Questions and predictions at the GreA/GreB C-terminal domain interface

How does an antibody hold a surface that is greasy in one place and charged in the next? The target is a transcription elongation factor GreA/GreB C-terminal domain-containing protein from Devosia. The site offers nonpolar side chains (Leu60, Leu74, Phe127, Val136), acidic ones close by (Glu103, Asp132), and stretches of backbone that can hydrogen-bond. A binder has to bury the first, answer the charge of the second and satisfy the third, all in one pose. The structures are computer models, and the effects on binding are predicted by scoring those modelled interfaces; nothing here is measured, and whether any design really binds is unknown.

Target sequence: MITSARPLLSRRDHAILTGIATQGGLGSPAYFRQLLEKLQNALVLEVEAIEPELATLGSLVRYRVNGGRAREHLLCLSPQHTDRQQGLSIKSHRGLALLGMAEGQIFAAPASDPEHPEAVELEMVLFQPEADGALVRCDYDRLQRHGT

The binder is an antibody Fv. H: marks its heavy chain and L: its light chain, each numbered sequentially from its first residue; residues without a prefix belong to the target.

Starting design, the first working design: VH: QVQLVQSGGEVKKPGASVKVSCKASGYNFTKLTLSWVRQAPGQGLEWMGWIVLRKGTTNYEQKFQGRVTMTTDTSTGTAYMELRSLTSDDTAVYYCARMVFFSIGGPIIAGLDVWGQGTTVTVSS VL: DIQLTQSPDSLAVSLGERATINCKSSQSLLIELSGKSNLAWYQQKPGQPPKLLIYWASTRASGVPDRFSGSGSGTDFTLTISSLQAEDVAVYYCQQNSILSQTFGGGTKVDIK

Backbone model:
Amino acid sequence: MITSARPLLSRRDHAILTGIATQGGLGSPAYFRQLLEKLQNALVLEVEAIEPELATLGSLVRYRVNGGRAREHLLCLSPQHTDRQQGLSIKSHRGLALLGMAEGQIFAAPASDPEHPEAVELEMVLFQPEADGALVRCDYDRLQRHGT
Amino acid sequence: QVQLVQSGGEVKKPGASVKVSCKASGYNFTKLTLSWVRQAPGQGLEWMGWIVLRKGTTNYEQKFQGRVTMTTDTSTGTAYMELRSLTSDDTAVYYCARMVFFSIGGPIIAGLDVWGQGTTVTVSS
Amino acid sequence: DIQLTQSPDSLAVSLGERATINCKSSQSLLIELSGKSNLAWYQQKPGQPPKLLIYWASTRASGVPDRFSGSGSGTDFTLTISSLQAEDVAVYYCQQNSILSQTFGGGTKVDIK
Repeated sequence: MITSARPLLSRRDHAILTGIATQGGLGSPAYFRQLLEKLQNALVLEVEAIEPELATLGSLVRYRVNGGRAREHLLCLSPQHTDRQQGLSIKSHRGLALLGMAEGQIFAAPASDPEHPEAVELEMVLFQPEADGALVRCDYDRLQRHGT
Repeated sequence: QVQLVQSGGEVKKPGASVKVSCKASGYNFTKLTLSWVRQAPGQGLEWMGWIVLRKGTTNYEQKFQGRVTMTTDTSTGTAYMELRSLTSDDTAVYYCARMVFFSIGGPIIAGLDVWGQGTTVTVSS
Repeated sequence: DIQLTQSPDSLAVSLGERATINCKSSQSLLIELSGKSNLAWYQQKPGQPPKLLIYWASTRASGVPDRFSGSGSGTDFTLTISSLQAEDVAVYYCQQNSILSQTFGGGTKVDIK
């Protein structure tokens, strides 16, 4: 089911995408249209509002393209040295589509054939840093206190 | 304070399976991701995979894919690692350990900061 | 797959002297978003589980004495014990951490001379 639901972005992920959009020089015109559309439609969430089923930067995701076989990739910023077992850059069409999707959603992503965009389905978030990570302690007692 | 307490040592024959438990306390069990690491006698450390305790989702090292199953029981706060089709090469101490990382954005794992005491598995004919 | 090579395999150092352990990665461990390198150091004494000493190449874990320090970035890393104590006799391991895989070095045994 392809949905028109709004992308949900953490404050950090939104800032990173905004940085990509303002620096220019990345990818095709189709990528920039995809990026600007996502930024225009996104709802920005505080960390406390991020549900575990949301694909965020650093999430390990299981997804399918056009109903094909399951793929598992780590959503990452840099395309450097990416192989099939390491990561999927958010600077790619598929990576950008997945960022801010919830489990079960299907988004369209630009493909090499402009008349047949890819249907990218987020099947599962296997690991989400926000939900499944522990805060690293490096002797910052201030982080233990909550402000009002 | 997080503590990881593992099940006792086991002696197995080749071809059998072993299931090691790791009980977590002192932290919200559902916010833990645990790695399983083994160490053969006189050898270094070998990573086997991790499990997200909230969801039961796993990621296995390729060498163990198809032979290992990691599971959780949230009602008891216990994680399990089962290794099947044992050979003498599987004789080792098996550890569970907590993964620590930034909780906001980015794939930044700091390390394994809390370890279980280890479970010795001996495979002999 | 990331390979970690530790050197030396073993090291004997007099009490109060400096011990230096090296770890080399086959690939860069630099994490672009943080500027940190994703490398940890562990101490393991006989019959005990490993204990985390250093993470992100140079950050000391809580409760680790100041004589332990980590340095390096990218592919070349060093663990230094500035003044070796009797309780520091152990095997030391480096580790790269990725959500996709984790790799340990082969270990370095540190003994008193």

Relative to the working design, is the H:p.Phe101Trp variant a tighter or a looser binder? H:Phe101 sits in CDR-H3, where its ring packs against Phe127 and Gly133 and its backbone pairs with that of Ala134.

Prediction: Looser. The model does not settle on a placement for H:Trp101, so its contacts cannot be read. The larger indole may simply be too bulky here. H:Phe101 stays.

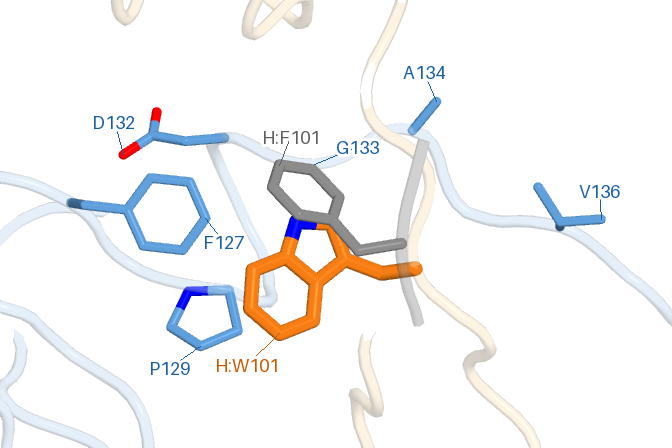
Close-up of H:p.Phe101Trp, with the old side chain in gray, the new one in orange and target residues, including Phe127, Gly133 and Ala134, in blue. The close-ups each come from a single predicted structure, whose polar contacts are dashed; the discussion ignores those that don't recur across predictions.

Give me a call on L:p.Gly35Pro: keep, cut or indifferent? L:Gly35 lies in CDR-L1 and has no lasting contact with the target.

Prediction: Keep; binding is expected to improve. L:Pro35 does not touch the target either, so the contacts leave the gain unexplained. Proline is more rigid than glycine, and a stiffer loop is one possible reason. The working design now carries L:Pro35.

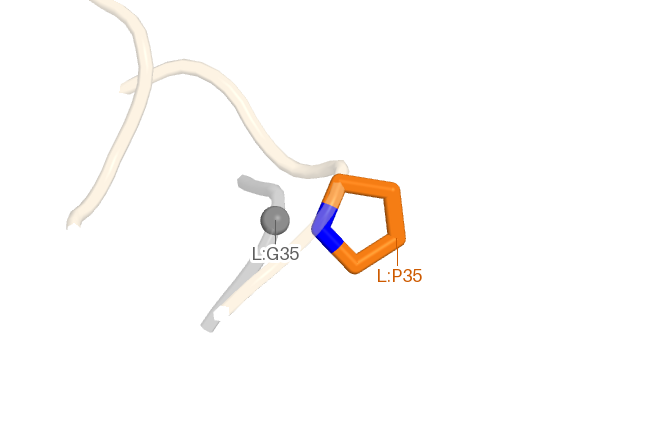
Close-up of L:p.Gly35Pro, where no target residue is close enough to be drawn.

If we make H:p.Thr33Arg, H:p.Lys55Val and H:p.Gly105Asp together, do we lose affinity? In CDR-H1, the H:Thr33 side chain hydrogen-bonds to the backbone of Asp132. In CDR-H2, H:Lys55 forms a salt bridge with Glu103 and hydrogen-bonds to the backbone of Val125. In CDR-H3, H:Gly105 lies near Arg12, Leu57 and Tyr140 with little real contact.

Prediction: Yes, affinity falls, and by a large margin. None of the three new residues is placed reliably. Valine cannot replace lysine's charge opposite Glu103, which may contribute, but the step cannot divide the loss among the three. All are dropped.

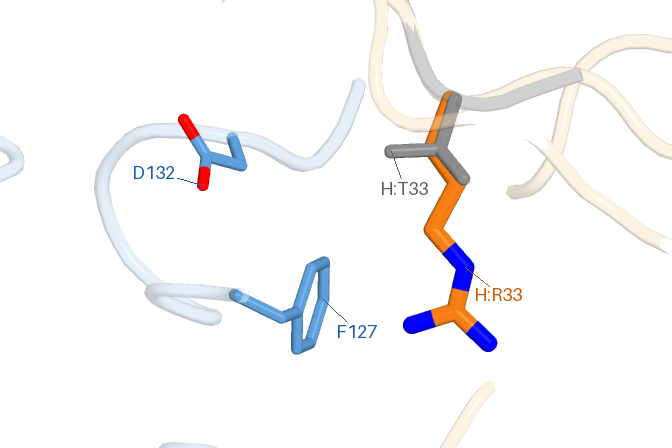
Close-up of H:p.Thr33Arg, with target residues Phe127 and Asp132.

Relative to the working design, is the variant with H:p.Lys55Arg and H:p.Ile104Val tighter or looser? H:Lys55 has the salt bridge and backbone hydrogen bond just described, while H:Ile104, in CDR-H3, only comes near Arg12.

Prediction: Neither; affinity roughly matches the working design. H:Arg55 keeps the salt bridge with Glu103 and the hydrogen bond to the Val125 backbone, and adds packing on Met124. H:Val104 now packs on Asp141 and Leu143, and L:Glu32 gains a hydrogen bond to Ser78. Arginine keeps lysine's positive charge, which probably helps to explain the flat result. Neither substitution is carried forward.

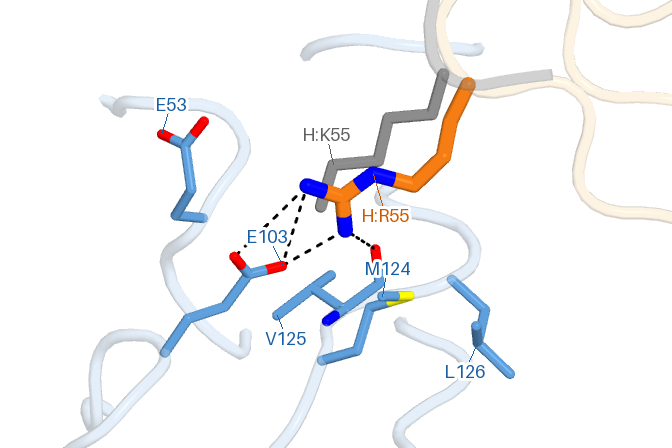
Close-up of H:p.Lys55Arg, with target residues including Glu103, Met124 and Val125.

Give me a call on H:p.Ile104Val, H:p.Ile108Gly and H:p.Leu112Phe as a set: keep, cut or indifferent? All three lie in CDR-H3. H:Ile104 skirts Arg12, and the other two have no lasting contact with the target.

Prediction: Keep; binding is expected to improve. The new residues make no lasting contacts of their own, but the pose shifts. H:Pro107 now packs on Leu57 and L:Tyr55 on Val136, while H:Trp50 loses Leu60 and H:Phe102 loses Val136. The set may act by reshaping the loop, though which member matters is unresolved. The working design takes all three.

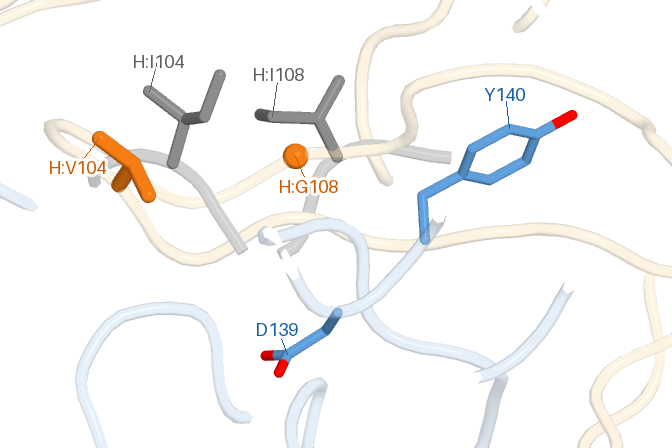
Close-up of H:p.Ile104Val and H:p.Ile108Gly, with target residues Asp139 and Tyr140.

If we make H:p.Lys55Phe, H:p.Val100Arg and L:p.Ile99Tyr, do we lose affinity? H:Lys55 forms a salt bridge with Glu103 and packs on Met124. H:Val100, in CDR-H3, packs on Ala134 and Val136. L:Ile99, in CDR-L3, packs on Gly58, Leu74 and Phe127.

Prediction: Yes, affinity falls steeply. The model gives no dependable position for any of the replacements. The set removes a positive charge facing Glu103 and puts one where valine met nonpolar residues, a plausible source of trouble, but the shares cannot be separated. The working design is unchanged.

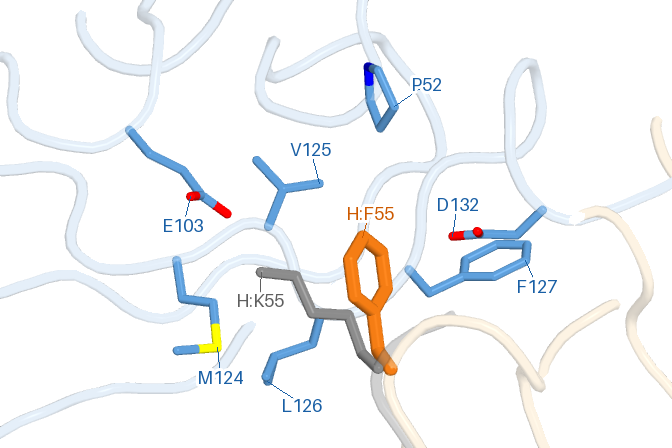
Close-up of H:p.Lys55Phe, laid onto the earlier design's pose, with target residues including Glu103, Met124 and Asp132.

Relative to the working design, is the H:p.Thr57Val variant tighter or looser? H:Thr57, in CDR-H2, packs on Leu126, and its side chain hydrogen-bonds to that residue's backbone.

Prediction: Looser. H:Val57 still packs on Leu126, but the hydrogen bond is gone. Valine is close to threonine in size and has no hydroxyl, so the missing polar contact is the likely cause. H:Thr57 stays.

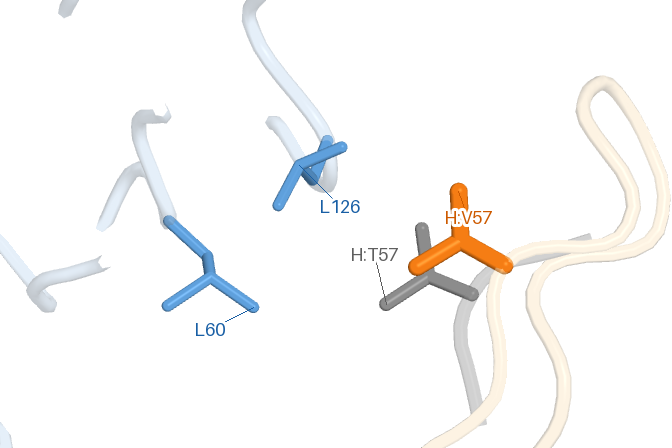
Close-up of H:p.Thr57Val, with target residues Leu60 and Leu126.

Give me a call on L:p.Ile99Leu: keep, cut or indifferent? L:Ile99 packs on Gly58, Leu74 and Phe127.

Prediction: Cut; binding is expected to worsen. L:Leu99 still reaches Leu74 and Phe127 but loses Gly58. The two side chains are equally greasy, so the difference probably lies in shape. L:Ile99 stays.

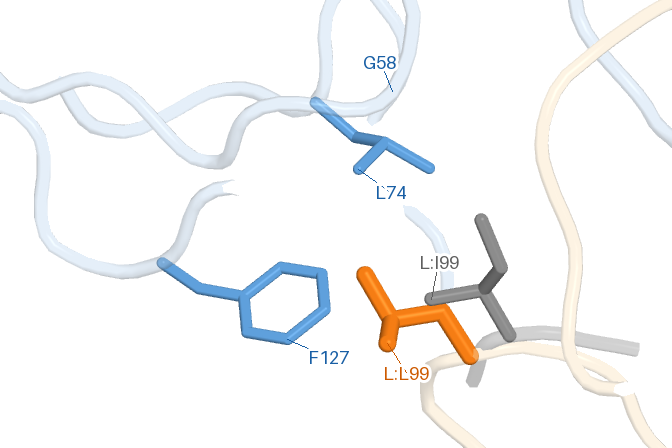
Close-up of L:p.Ile99Leu, with target residues Gly58, Leu74 and Phe127.

If we make L:p.Glu32Leu, do we lose affinity? L:Glu32, in CDR-L1, packs on Leu77 and hydrogen-bonds to Ser78.

Prediction: Yes, affinity falls by a large margin. L:Leu32 still packs on Leu77 but cannot hydrogen-bond to Ser78 through its side chain, which likely accounts for much of the loss. The substitution also ends a close approach between two like charges, L:Asp1 and Asp83, without rescuing the prediction. L:Glu32 stays.

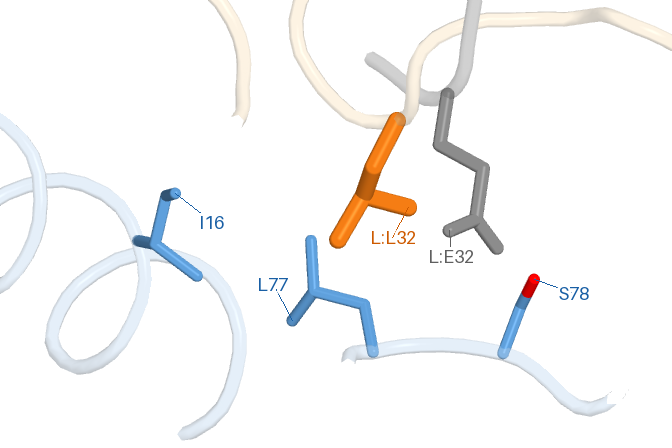
Close-up of L:p.Glu32Leu, with target residues Ile16, Leu77 and Ser78.

Relative to the working design, is the variant with H:p.Lys31Ser and H:p.Phe102Gly tighter or looser? H:Lys31, in CDR-H1, pairs backbone to backbone with Gly133. H:Phe102, in CDR-H3, lies loosely against Leu135 and Val136.

Prediction: Looser. H:Ser31 stays near Ala131, Asp132 and Gly133 but no longer forms the backbone pair, and H:Gly102 has only a faint contact with Val136. The backbone of H:Tyr60 gains a hydrogen bond to Arg84, which evidently does not compensate. The lost backbone pairing may matter, but so may the lost phenyl ring. Neither substitution is kept.

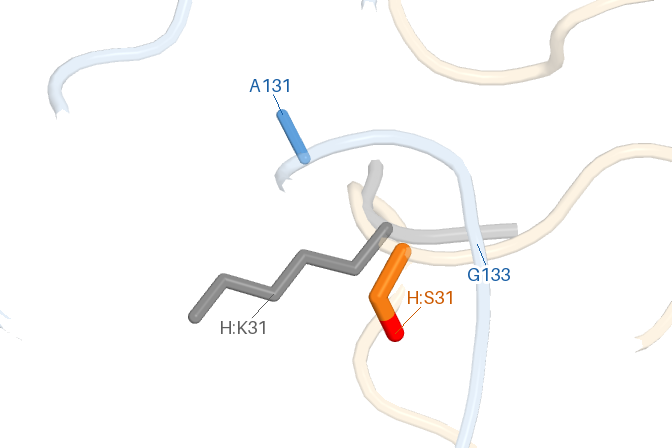
Close-up of H:p.Lys31Ser, with target residues Ala131 and Gly133.

Give me a call on H:p.Arg54Lys with H:p.Phe101Ala: keep, cut or indifferent? H:Arg54, in CDR-H2, packs on Pro52 and Asp132, forms a salt bridge with Asp132 and hydrogen-bonds to the Val125 backbone. H:Phe101 packs on Phe127 and Gly133, and its backbone pairs with Ala134 and Val136.

Prediction: Keep; binding is expected to improve. H:Lys54 only skims Pro52 and Glu53, while H:Ala101 gives up the ring contacts but holds both backbone pairs. The pose shifts: H:Thr33 packs on Phe127, H:Trp50 on Leu60, and the H:Lys55 side chain hydrogen-bonds to the Pro52 backbone. In exchange, H:Val52 leaves Phe127 and H:Lys55 leaves Glu103. The smaller alanine may allow this rearrangement, although the two substitutions are not tested apart. Both join the working design.

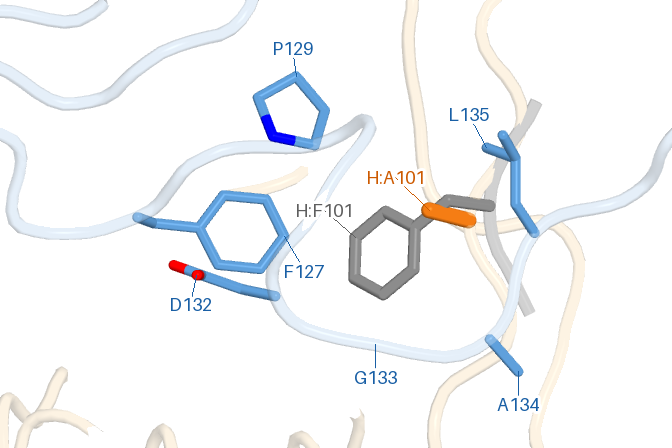
Close-up of H:p.Phe101Ala, with target residues including Phe127, Gly133 and Ala134.

If we make H:p.Tyr27Asn and L:p.Leu33Thr, do we lose affinity? H:Tyr27, in CDR-H1, has a loose contact with Ala134. L:Leu33, in CDR-L1, packs on Ile16 and Leu77.

Prediction: Yes, affinity falls. H:Asn27 has no lasting contact, L:Thr33 is only loosely near Leu77 and Gly147, and H:Val100 loses Leu135. Threonine is smaller and more polar than leucine, a poorer match for Ile16 and Leu77, though the asparagine may share the blame. Both are dropped.

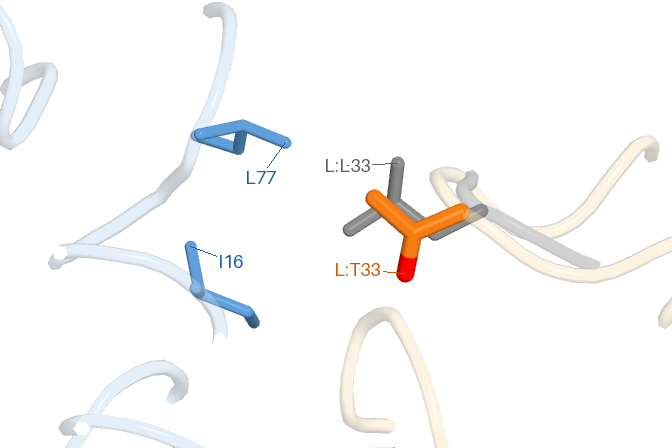
Close-up of L:p.Leu33Thr, with target residues Ile16 and Leu77.

Relative to the working design, is the variant with H:p.Val100Ile and H:p.Val104Lys tighter or looser? H:Val100 packs on Ala134, Leu135 and Val136, and H:Val104 packs on Asp139.

Prediction: Looser, by a large margin. H:Ile100 keeps only Leu135, and H:Lys104 finds no lasting contact despite the acidic residue nearby. The pose shifts, H:Lys55 loses its packing and salt bridge with Asp132, and H:Ser103 leaves Glu130. Losing the charge pair at Asp132 may be part of the cost, but the two substitutions cannot be told apart. The working design keeps both valines.

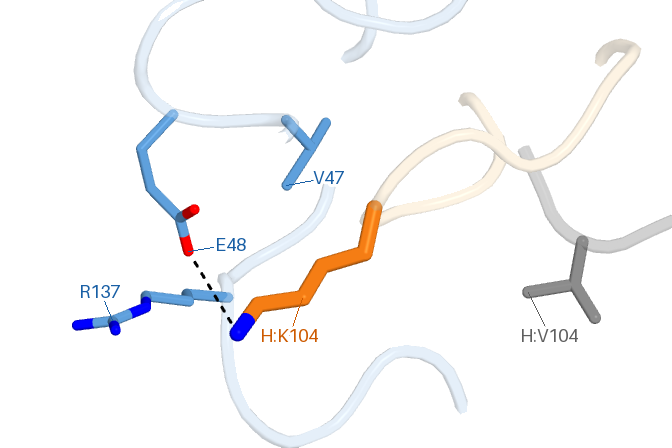
Close-up of H:p.Val104Lys, with the old binder laid onto the new pose and target residues Val47, Glu48 and Arg137.

Give me a call on L:p.Gln27Leu with L:p.Glu32Val: keep, cut or indifferent? Both positions are in CDR-L1. L:Gln27 is loosely near Thr82, and L:Glu32 packs on Leu77 and hydrogen-bonds to Ser78.

Prediction: Cut; binding is expected to worsen greatly. L:Leu27 has no lasting contact, and L:Val32 is only loosely near Leu77. The pose shifts: H:Val52 packs on Phe127, and H:Lys55 trades Asp132 for Glu103. Valine, like leucine before it, cannot supply the hydrogen bond to Ser78, a likely part of the loss. Neither substitution is kept.

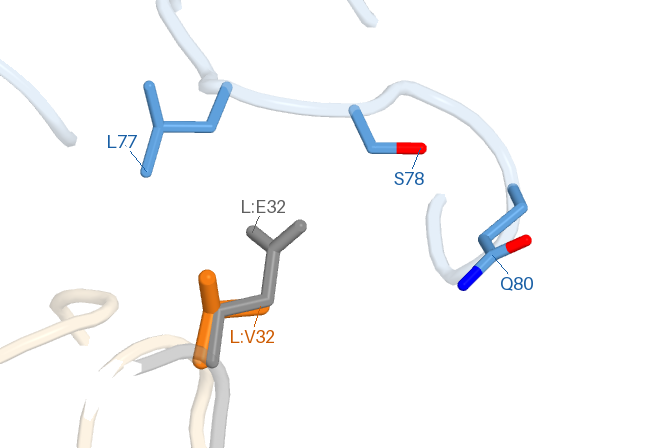
Close-up of L:p.Glu32Val, with target residues Leu77, Ser78 and Gln80.

If we make L:p.Ile99Trp, do we lose affinity? L:Ile99 still packs on Gly58, Leu74 and Phe127.

Prediction: Yes, affinity falls by a large margin. L:Trp99 packs on Leu74 and Thr82, leaving Gly58 and Phe127. The pose shifts, H:Lys55 again swaps Asp132 for Glu103, and H:Val100 loses Ala134. Tryptophan is probably too large for the space isoleucine fills. L:Ile99 stays.

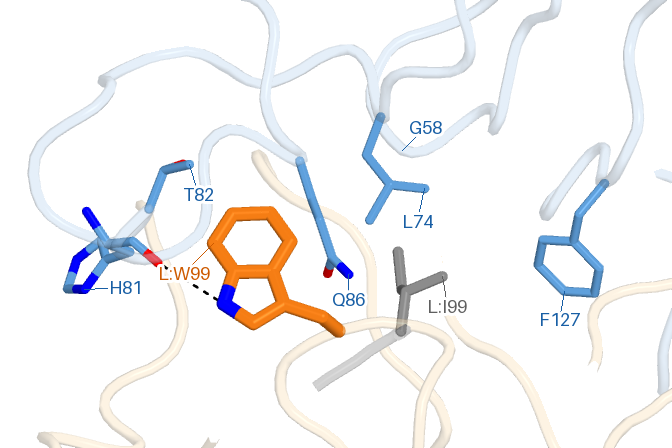
Close-up of L:p.Ile99Trp, with target residues including Gly58, Leu74, Thr82 and Phe127.

Relative to the working design, is the L:p.Leu33Ile variant tighter or looser? L:Leu33 packs on Ile16 and Leu77.

Prediction: Looser, by a large margin. L:Ile33 packs on the same two residues, so its own contacts do not explain the drop. Elsewhere, H:Lys55 gives up Asp132 for Glu103 and H:Arg98 leaves Ala134, while H:Lys31 gains a backbone pair with Gly133 and the L:Glu32 side chain a hydrogen bond to the Leu77 backbone. The different branching of isoleucine may disturb the fit. L:Leu33 stays.

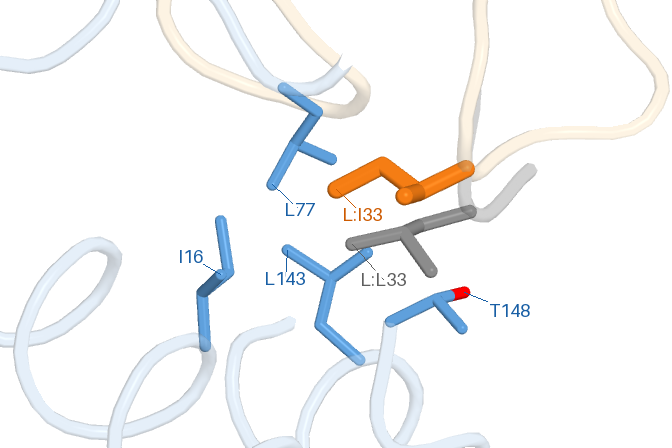
Close-up of L:p.Leu33Ile, with target residues including Ile16 and Leu77.

Give me a call on H:p.Ile109Val: keep, cut or indifferent? H:Ile109, in CDR-H3, packs on Phe127.

Prediction: Cut; binding is expected to worsen. H:Val109 has no lasting contact with the target, and H:Val100 loses Leu135, while L:Trp56 gains packing on Cys138. Valine is one carbon smaller and may fall short of Phe127. H:Ile109 stays.

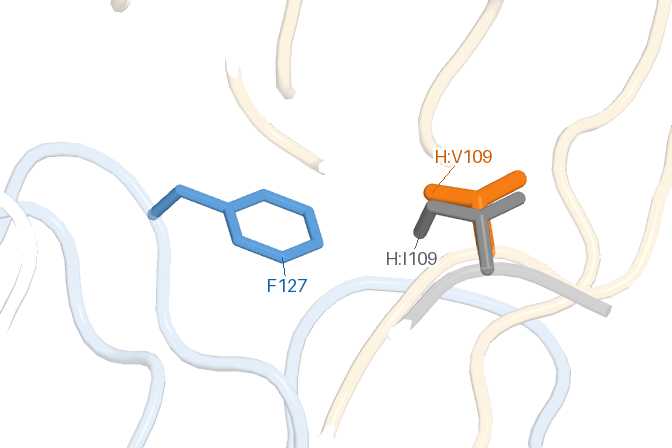
Close-up of H:p.Ile109Val, with target residue Phe127.

The best design overall is therefore the working design formed when H:Lys54 and H:Ala101 came in. It also carries L:Pro35, H:Val104, H:Gly108 and H:Phe112, and it is predicted to bind far better than the starting design.

Final design: VH: QVQLVQSGGEVKKPGASVKVSCKASGYNFTKLTLSWVRQAPGQGLEWMGWIVLKKGTTNYEQKFQGRVTMTTDTSTGTAYMELRSLTSDDTAVYYCARMVAFSVGGPGIAGFDVWGQGTTVTVSS VL: DIQLTQSPDSLAVSLGERATINCKSSQSLLIELSPKSNLAWYQQKPGQPPKLLIYWASTRASGVPDRFSGSGSGTDFTLTISSLQAEDVAVYYCQQNSILSQTFGGGTKVDIK

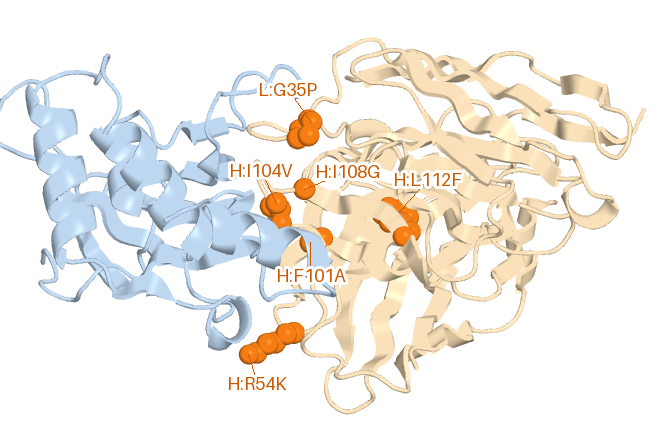
The whole final complex, with the target in pale blue, the binder in pale orange and the side chains that differ from the start as orange spheres.

What does this target want from a binder? The predictions favor nonpolar side chains of exact shape around Phe127 and Leu74. L:Ile99 is the clearest case, since leucine is predicted to be worse and tryptophan far worse. H:Ile109 outdoes valine against Phe127, and L:Leu33 outdoes isoleucine beside Ile16 and Leu77. H:Val100 suits Ala134, Leu135 and Val136, though arginine and isoleucine were tried there only in company.

They also favor keeping particular polar groups. H:Thr57 needs its hydroxyl for the Leu126 backbone, and L:Glu32 needs a side chain that can hydrogen-bond to Ser78. Position H:55 appears to want a positive charge for Glu103 or Asp132: arginine came out level alongside another change, while valine and phenylalanine appeared only in sets that did much worse.

At H:101, tryptophan is disfavored and alanine belongs to a favored pair, so a small residue that keeps its backbone bonds looks sensible, if not proven alone. The gains from L:Pro35 and the H:104, H:108 and H:112 set show that residues without lasting contacts can still matter, perhaps through loop shape. What to avoid, on these predictions, is extra bulk at H:101 or L:99, greasy replacements at L:32, and the assumption that a similar side chain will fit equally well.